# Substitutions in a minibinder against a GIY-YIG catalytic domain-containing protein

The target is a GIY-YIG catalytic domain-containing protein.

Target sequence: MTINELTPKPTVKLQFKLVSFKTVPQENGCYILTTFDNTILYIGLATNLNKRFKQHLDNPEKTNPTSEGKAIWFYFTTFDPRNLQKLERTWLNQFSDKHGRLPILNKVNSPIG

Starting minibinder: QTIEELIEEFVDLGGERYEDEVLAAIKAVKDAENAGDEVAARRARRRQREVLERHIAELRRQQ

Predicted complex (target, then binder):
């Protein structure tokens, strides 16, 4: 499953690198880590997208290659903080309906942030 | 150098503006692997590497 198959689609695409750090807003939202070809590796939510972005950049569990590829893109959308969990669950359900599993990196940890 | 390292270097050099050929190469590998055709898969992986290396060399010359 690729990013283009999600509904709703995230609104912003950035490189998953430190150069993007200042572009990621300090706002509530949901986000997705993908490979270069937009294969979904991780789906999450954050109360501070900027802080969560930096945490993941510093985390080898998110930056190391997987059998499905390496995280290259950080997609996100800012979203109503009261509905973050609903949006995250919507994306996770769409993924699991197609694949019968969570994204490869969601099997490890999904901190509420 | 792994394919993941080549992809990362391609992106770092600003190569995403030439992404169509790289995406086609990635798709060809996935299609061959999904079909269980190991001969086609080995060819596609070699092609993918060649495409990435060529674009990286071109991008380095443009720096």
């Amino acid at each position: 499953m690729t990013i283009n198959e999600l509904t709703p689609k995230p609104t912003v695409k950035l490189q998953f690198k430190l150069v993007s750090f200042k572009t990621v807003p300090q706002e509530n939202g949901c986000y997705i880590l993908t490979t270069f070809d937009n294969t979904i590796l991780y789906i999450g939510l954050a109360t501070n997208l900027n802080k969560r972005f930096k945490q993941h950049l510093d985390n080898p569990e998110k930056t190391n290659p997987t059998s499905e590829g390496k995280a290259i893109w950080f997609y996100f959308t800012t979203f109503d903080p009261r509905n973050l969990q609903k949006l995250e669950r919507t994306w996770l359900n769409q993924f699991s309906d197609k694949h019968g599993r969570l994204p490869i990196l969601n099997k490890v940890n999904s901190p509420i942030g | 150098q792994t394919i993941e390292e080549l992809i990362e270097e391609f992106v770092d050099l600003g190569g995403e503006r030439y992404e169509d050929e790289v995406l086609a190469a990635i798709k060809a590998v996935k299609d061959a692997e999904n079909a269980g055709d190991e001969v086609a898969a080995r060819r596609a992986r070699r092609r993918q590497r060649e495409v990435l290396e060529r674009h990286i060399a071109e991008l380095r010359r443009q720096q």

Every structure and binding outcome here is a computer prediction rather than a measurement.

## Round 1: Phe11 and Ala42

The binder gets phenylalanine in place of Val11 and alanine in place of Arg42. Val11, on helix 1, rests against target Gln15, Phe36 and Ile72, while Arg42, on helix 3, has no lasting target contact.

The pair underperforms badly in silico and is dropped. The binder cannot be placed reliably on the target. An aromatic ring may overfill the valine's space, though the alanine could contribute too.

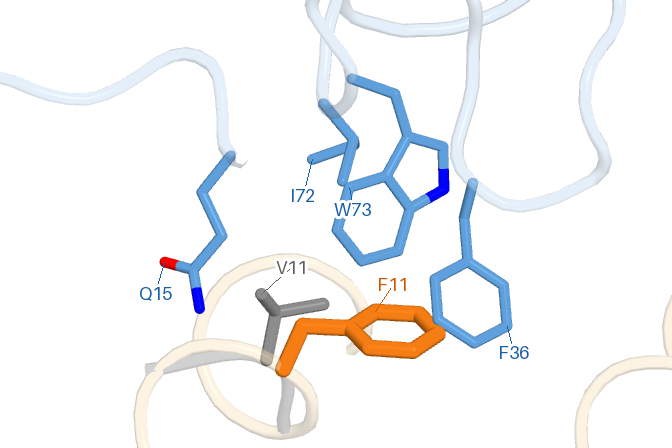
The Phe11 substitution overlaid on the earlier pose near target Gln15, Phe36, Ile72 and Trp73, with the old side chain gray, the new one orange and target residues blue. Throughout, dashed lines are the polar contacts of just the one model drawn; the discussion ignores those that don't recur across predictions.

## Round 2: Leu11, Trp12, Met22 and Ala26

Helix 1 takes leucine in place of Val11 and tryptophan in place of Asp12, which forms a salt bridge with target Lys17. Helix 2 takes methionine in place of Val22 and alanine in place of Ile26. Like Val11, both lie against target Phe36, and Ile26 also meets target Asp37.

The set is predicted to be deleterious, so the starting design remains the current lead. Leu11 trades target Ile72 for Trp73, Met22 keeps Phe36, Trp12 finds no stable partner, and Ala26 only grazes the target. Lost charge pairing and thinner packing are both plausible costs.

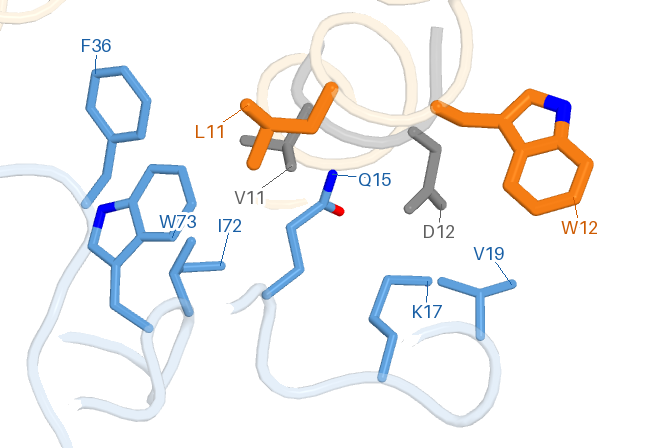
The Leu11 and Trp12 substitutions with target Gln15, Lys17, Phe36, Ile72 and Trp73.

## Round 3: His26 and Leu48

Histidine in place of Ile26 alters a contact with target Phe36 and Asp37. It comes with leucine in place of Gln48, off the interface on helix 3.

The predicted effect is neutral, and neither is kept. His26 retains Asp37 but loses Phe36, while binder Asp12 gains a hydrogen bond to target Gln15. Position 26 apparently tolerates some polarity.

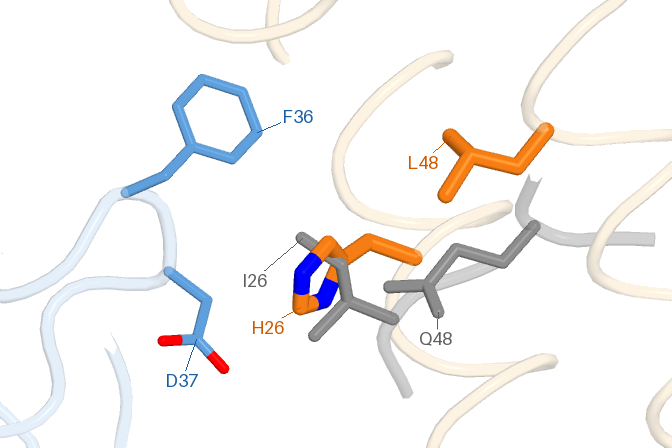
The His26 and Leu48 substitutions, shown with target Phe36 and Asp37.

## Round 4: Arg4, His8, Leu16 and Gln26

This variant has arginine in place of Glu4, histidine in place of Glu8, leucine in place of Glu16 and glutamine in place of Ile26. Glu4 skims target Gly69 and Lys70, Glu8 forms a salt bridge with that lysine, Glu16 hydrogen-bonds to target Gln15, and Ile26 meets target Phe36 and Asp37.

In silico it falls far below the current lead, and no dependable binding arrangement emerges. Removing negative charge and adding arginine beside a target lysine probably hurts, but the individual effects cannot be separated.

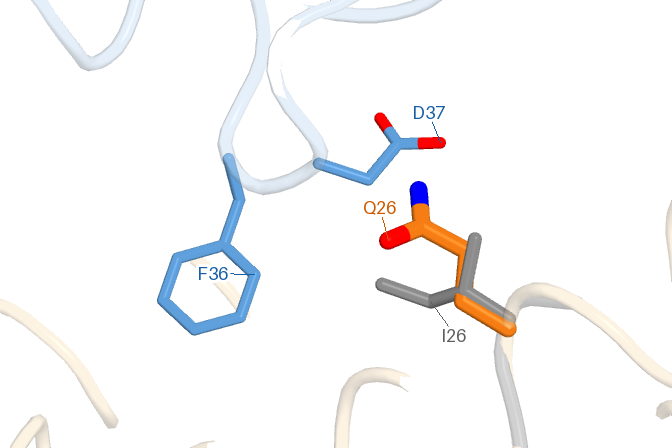
The Gln26 substitution overlaid on the earlier pose beside target Phe36 and Asp37.

## Round 5: Tyr22 and Lys26

Tyrosine in place of Val22 and lysine in place of Ile26 change two aliphatic neighbors of target Phe36.

Together they are predicted to be strongly deleterious and are discarded. The binder's placement becomes uncertain, perhaps because extra bulk and charge suit the nonpolar surroundings of that ring poorly.

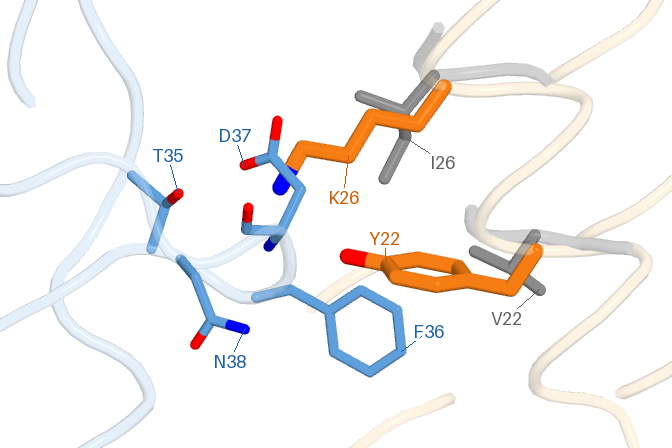
The Tyr22 and Lys26 substitutions overlaid on the earlier pose near target Thr35, Phe36, Asp37 and Asn38.

## Round 6: Trp22

The only substitution is tryptophan in place of Val22, which touches target Phe36.

It underperforms heavily in silico, with no convincing docked structure, and the valine stays. The indole is probably too large here, which suggests that Tyr22 contributes to the previous result.

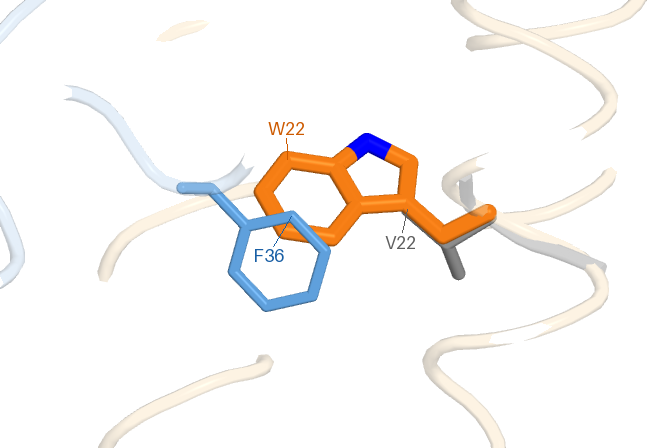
The Trp22 substitution overlaid on the earlier pose next to target Phe36.

## Round 7: Tyr23

Helix 2 receives tyrosine in place of Leu23, which lies against target Phe36 and Asp37.

The substitution is predicted to be deleterious and is left behind. The complex is too uncertain to assign new contacts, but a rigid phenol may fit less well than leucine's smaller, branched side chain.

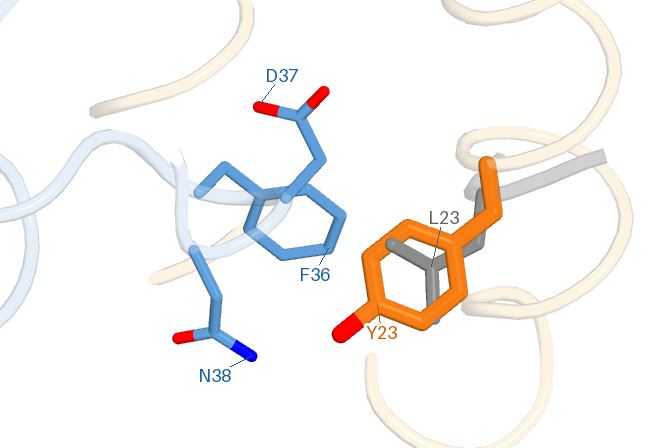
The Tyr23 substitution beside target Phe36, Asp37 and Asn38.

## Round 8: Ile10, Leu19, Ile22 and Arg30

The binder takes isoleucine in place of Phe10, leucine in place of Glu19, isoleucine in place of Val22 and arginine in place of Lys30. Phe10 and Val22 press on target Phe36, which Glu19 only brushes. Lys30 makes a salt bridge to target Asp37 and a hydrogen bond to target Thr39.

This combination greatly underperforms the current lead in silico and lacks a well-defined binding mode. Reshaping several neighbors of Phe36 at once may spoil the fit, even with hydrophobic replacements.

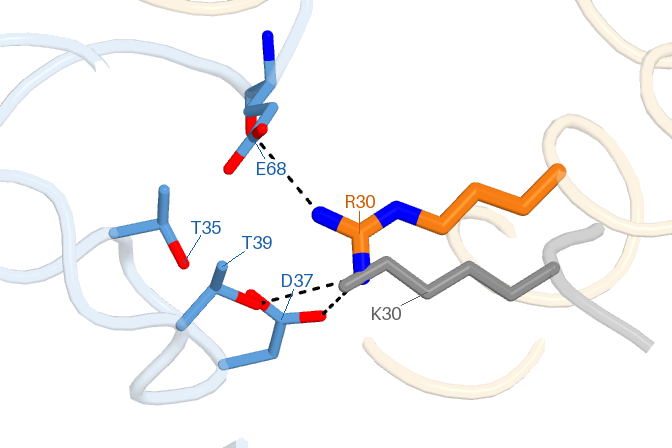
The Arg30 substitution with target Thr35, Asp37, Thr39 and Glu68.

## Round 9: Gln20 and Phe55

This round puts glutamine in place of Asp20 on helix 2 and phenylalanine in place of His55 on helix 3. Neither original residue consistently touches the target.

The variant outperforms the starting design in silico and becomes the current lead. Both new residues also stay off the interface. Binder Asp12 gains a hydrogen bond to target Gln15, but that bond appears in the neutral round 3 too, so the contacts do not fully explain the gain.

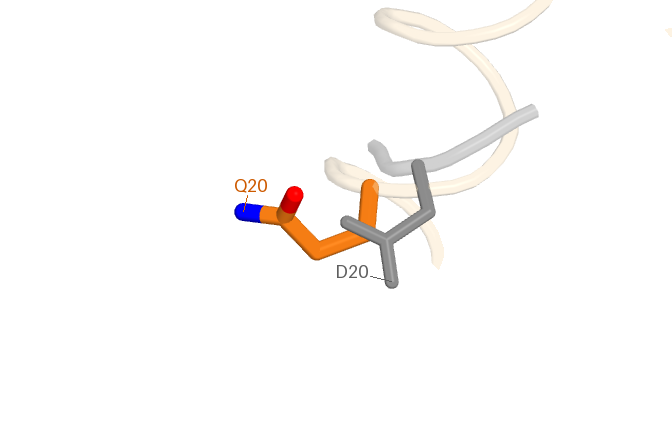
The Gln20 substitution, with no target residue close enough to draw.

## Round 10: Ala8 and Ser12

Helix 1 gets alanine in place of Glu8 and serine in place of Asp12. These acids pair with target Lys70 and Lys17, respectively, and Asp12 also hydrogen-bonds to target Gln15.

The predicted effect is deleterious, and both acids stay. The smaller residues still touch the lysines, and binder Val11 gains contact with target Ile72, but the salt bridges and hydrogen bond disappear. Simple contact seems a poor replacement for charge pairing.

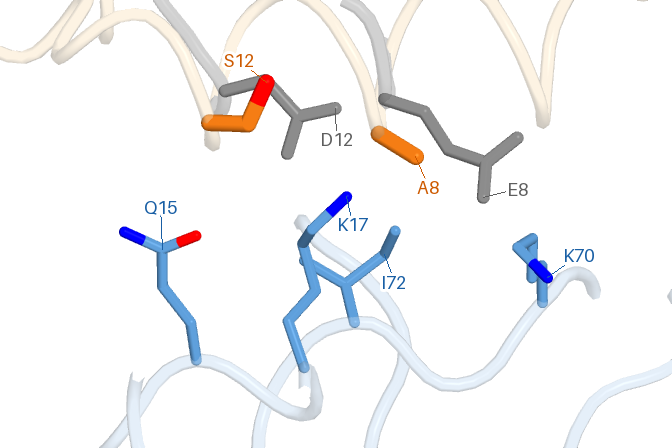
The Ala8 and Ser12 substitutions with target Gln15, Lys17, Lys70 and Ile72.

## Round 11: Leu4

Near the start of helix 1 comes leucine in place of Glu4, which has no persistent target contact in the current lead.

The substitution is predicted to be beneficial and is carried forward. Leu4 settles against target Pro65 and Lys70. The proline ring and the lysine's hydrocarbon stem likely offer a nonpolar patch that leucine covers better than glutamate.

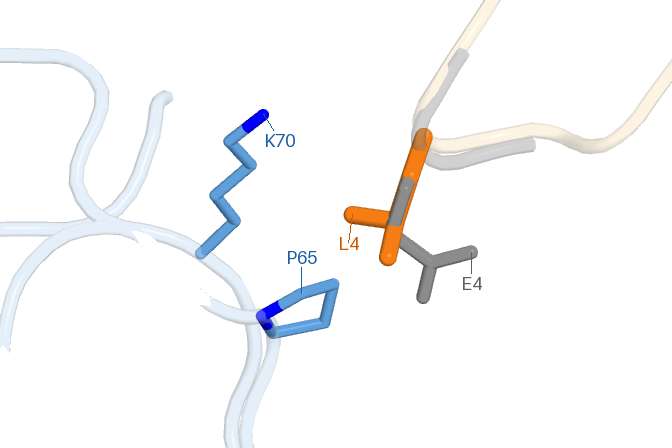
The Leu4 substitution beside target Pro65 and Lys70.

## Round 12: Glu12, Tyr19, Gly20 and His30

The substitutions are glutamate in place of Asp12, tyrosine in place of Glu19, glycine in place of Gln20 and histidine in place of Lys30. Asp12 engages target Gln15 and Lys17, and Glu19 now pairs with target Lys13 while leaning on Phe36. Gln20 is off the interface, and Lys30 pairs with target Asp37.

The set is predicted to be strongly deleterious, and none is adopted. Glu12 keeps the salt bridge but loses the hydrogen bond. Tyr19 touches target Phe36 and Trp73 without pairing to Lys13, and His30 scarcely reaches Asp37. These polar losses probably matter, and Gly20, still without a partner, may loosen helix 2.

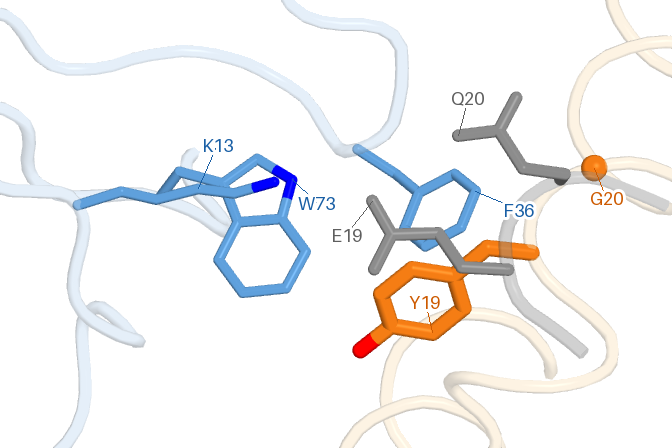
The Tyr19 and Gly20 substitutions with target Lys13, Phe36 and Trp73.

## Round 13: Val3

Valine in place of Ile3 shortens a helix 1 residue with no regular target partner.

The outcome is neutral in silico, and the current lead keeps isoleucine. Val3 also stays clear of the target, which likely explains the indifference.

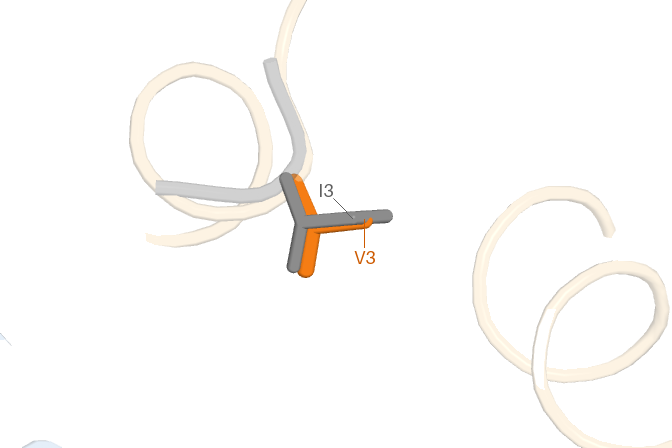
The Val3 substitution, with no target residue near enough to show.

## Round 14: Trp19 and Lys23

Helix 2 takes tryptophan in place of Glu19 and lysine in place of Leu23. Both original residues touch target Phe36, with Glu19 also bridging to target Lys13 and Leu23 meeting target Asp37.

The pair underperforms by a wide margin in silico and is set aside. No trustworthy complex results. The missing acid, the added bulk or a positive charge beside Phe36 could each be responsible.

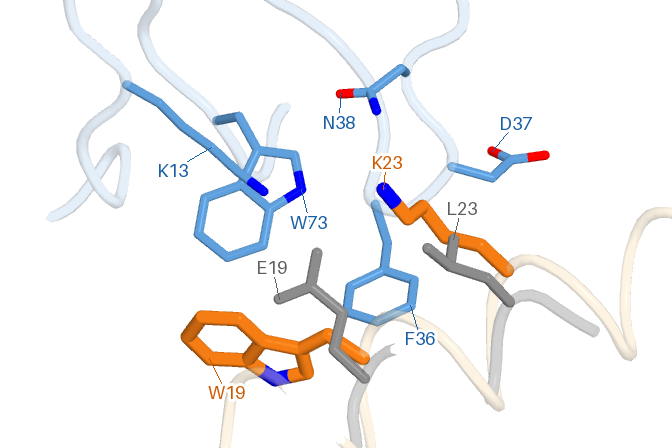
The Trp19 and Lys23 substitutions overlaid on the earlier pose near target Lys13, Phe36, Asp37 and Trp73.

## Round 15: Trp12

Tryptophan in place of Asp12 now appears alone, at the position linking the binder to target Gln15 and Lys17.

It is predicted to be highly deleterious, so aspartate remains. Trp12 lies against Lys17 but makes neither the salt bridge nor the hydrogen bond, suggesting that aromatic surface cannot make up for them.

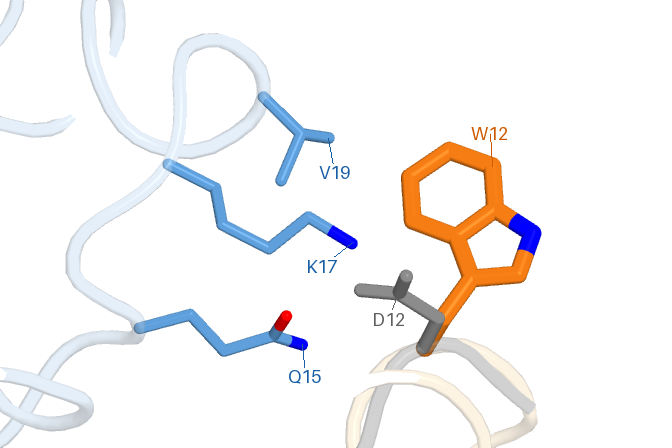
The Trp12 substitution with target Gln15, Lys17 and Val19.

## Round 16: Phe19

Next is phenylalanine in place of Glu19, the partner of target Lys13 and Phe36.

The variant severely underperforms the current lead in silico, and its position on the target is unresolved. Every tested replacement of Glu19 removes the charge and accompanies a large predicted loss. This isolated case supports a preference for an acid, although ring bulk may also matter.

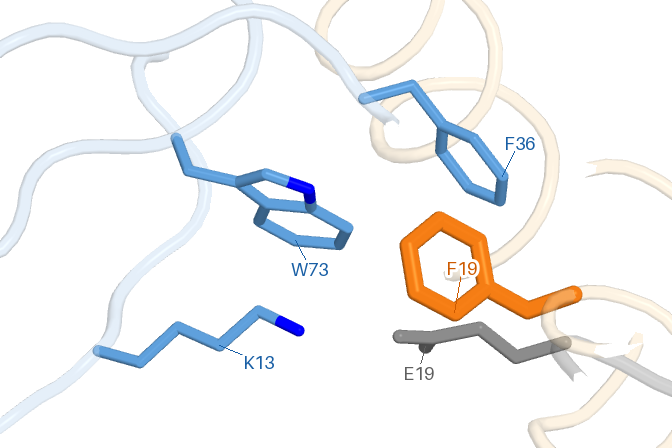
The Phe19 substitution overlaid on the earlier pose beside target Lys13, Phe36 and Trp73.

## Round 17: Ser2, Arg34, Glu48 and Val56

The binder gets serine in place of Thr2 in its opening loop and arginine in place of Asn34 on helix 2. Helix 3 gets glutamate in place of Gln48 and valine in place of Ile56. None of the original residues maintains target contact.

The set outperforms the current lead in silico, and all four are kept. The replacements make no stable target contacts either, leaving the gain unexplained. An effect on the binder's fold or surface charge is possible.

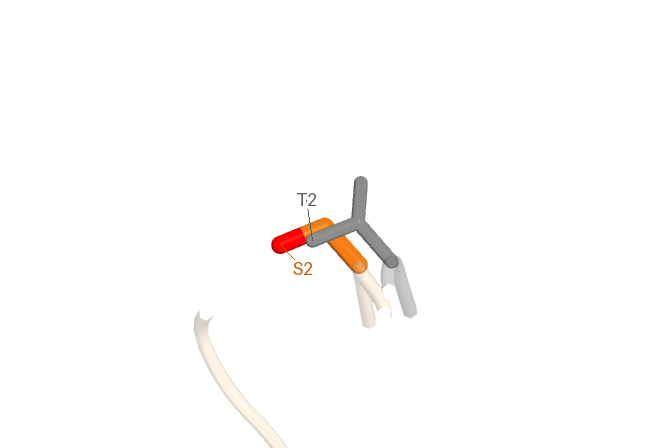
The Ser2 substitution, with no target residue within drawing range.

## Round 18: His30

Histidine in place of Lys30 changes the binder's salt-bridge partner for target Asp37.

The predicted effect is strongly deleterious, and lysine is retained. His30 offers Asp37 a hydrogen bond instead, and binder Asp12 loses its close packing with target Lys17. Being shorter and mostly uncharged at neutral pH, histidine probably cannot reproduce the ion pair.

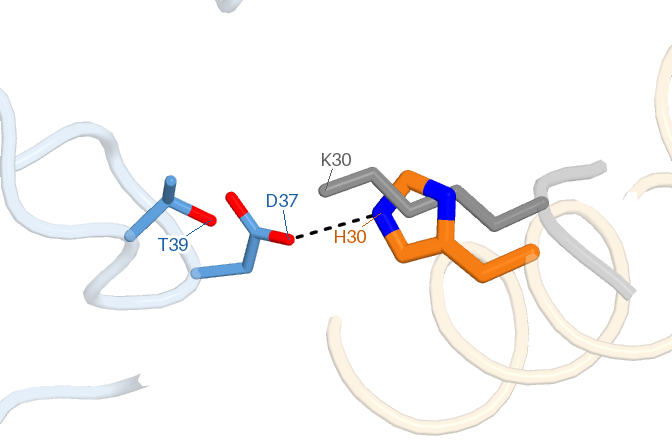
The His30 substitution beside target Asp37 and Thr39.

## The final design and what the target wants

The best design comes from round 17 and far outperforms the start in silico. It carries Ser2, Leu4, Gln20, Arg34, Glu48, Phe55 and Val56.

Final sequence: QSILELIEEFVDLGGERYEQEVLAAIKAVKDAERAGDEVAARRARRREREVLERFVAELRRQQ

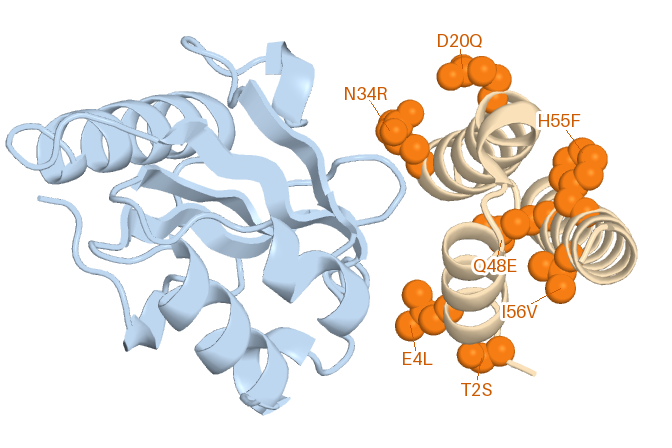
The whole final complex, with the target pale blue, the binder pale orange and side chains that differ from the start as orange spheres.

The predictions favor a closely fitted hydrophobic surface around target Phe36, built from binder Ile7, Phe10 and Val11 on helix 1 and Val22, Leu23 and Ile26 on helix 2. Ile7 also reaches target Ile72, and Val11 meets target Gln15 and Trp73. Leucine at binder position 4 extends the interface to target Pro65 and Lys70, and is the only substitution predicted to help when tested alone.

Around that center, they favor complementary charges: binder Glu8, Asp12 and Glu19 facing target Lys70, Lys17 and Lys13, respectively, and binder Lys30 facing target Asp37. The evidence is clearest for positions 12, 19 and 30, each changed on its own.

The predictions argue against aromatic residues at binder positions 12, 19, 22 and 23, and possibly 11, and against histidine at 30. Overall, they favor modest aliphatic side chains at 11, 22 and 23, with the surrounding salt bridges intact.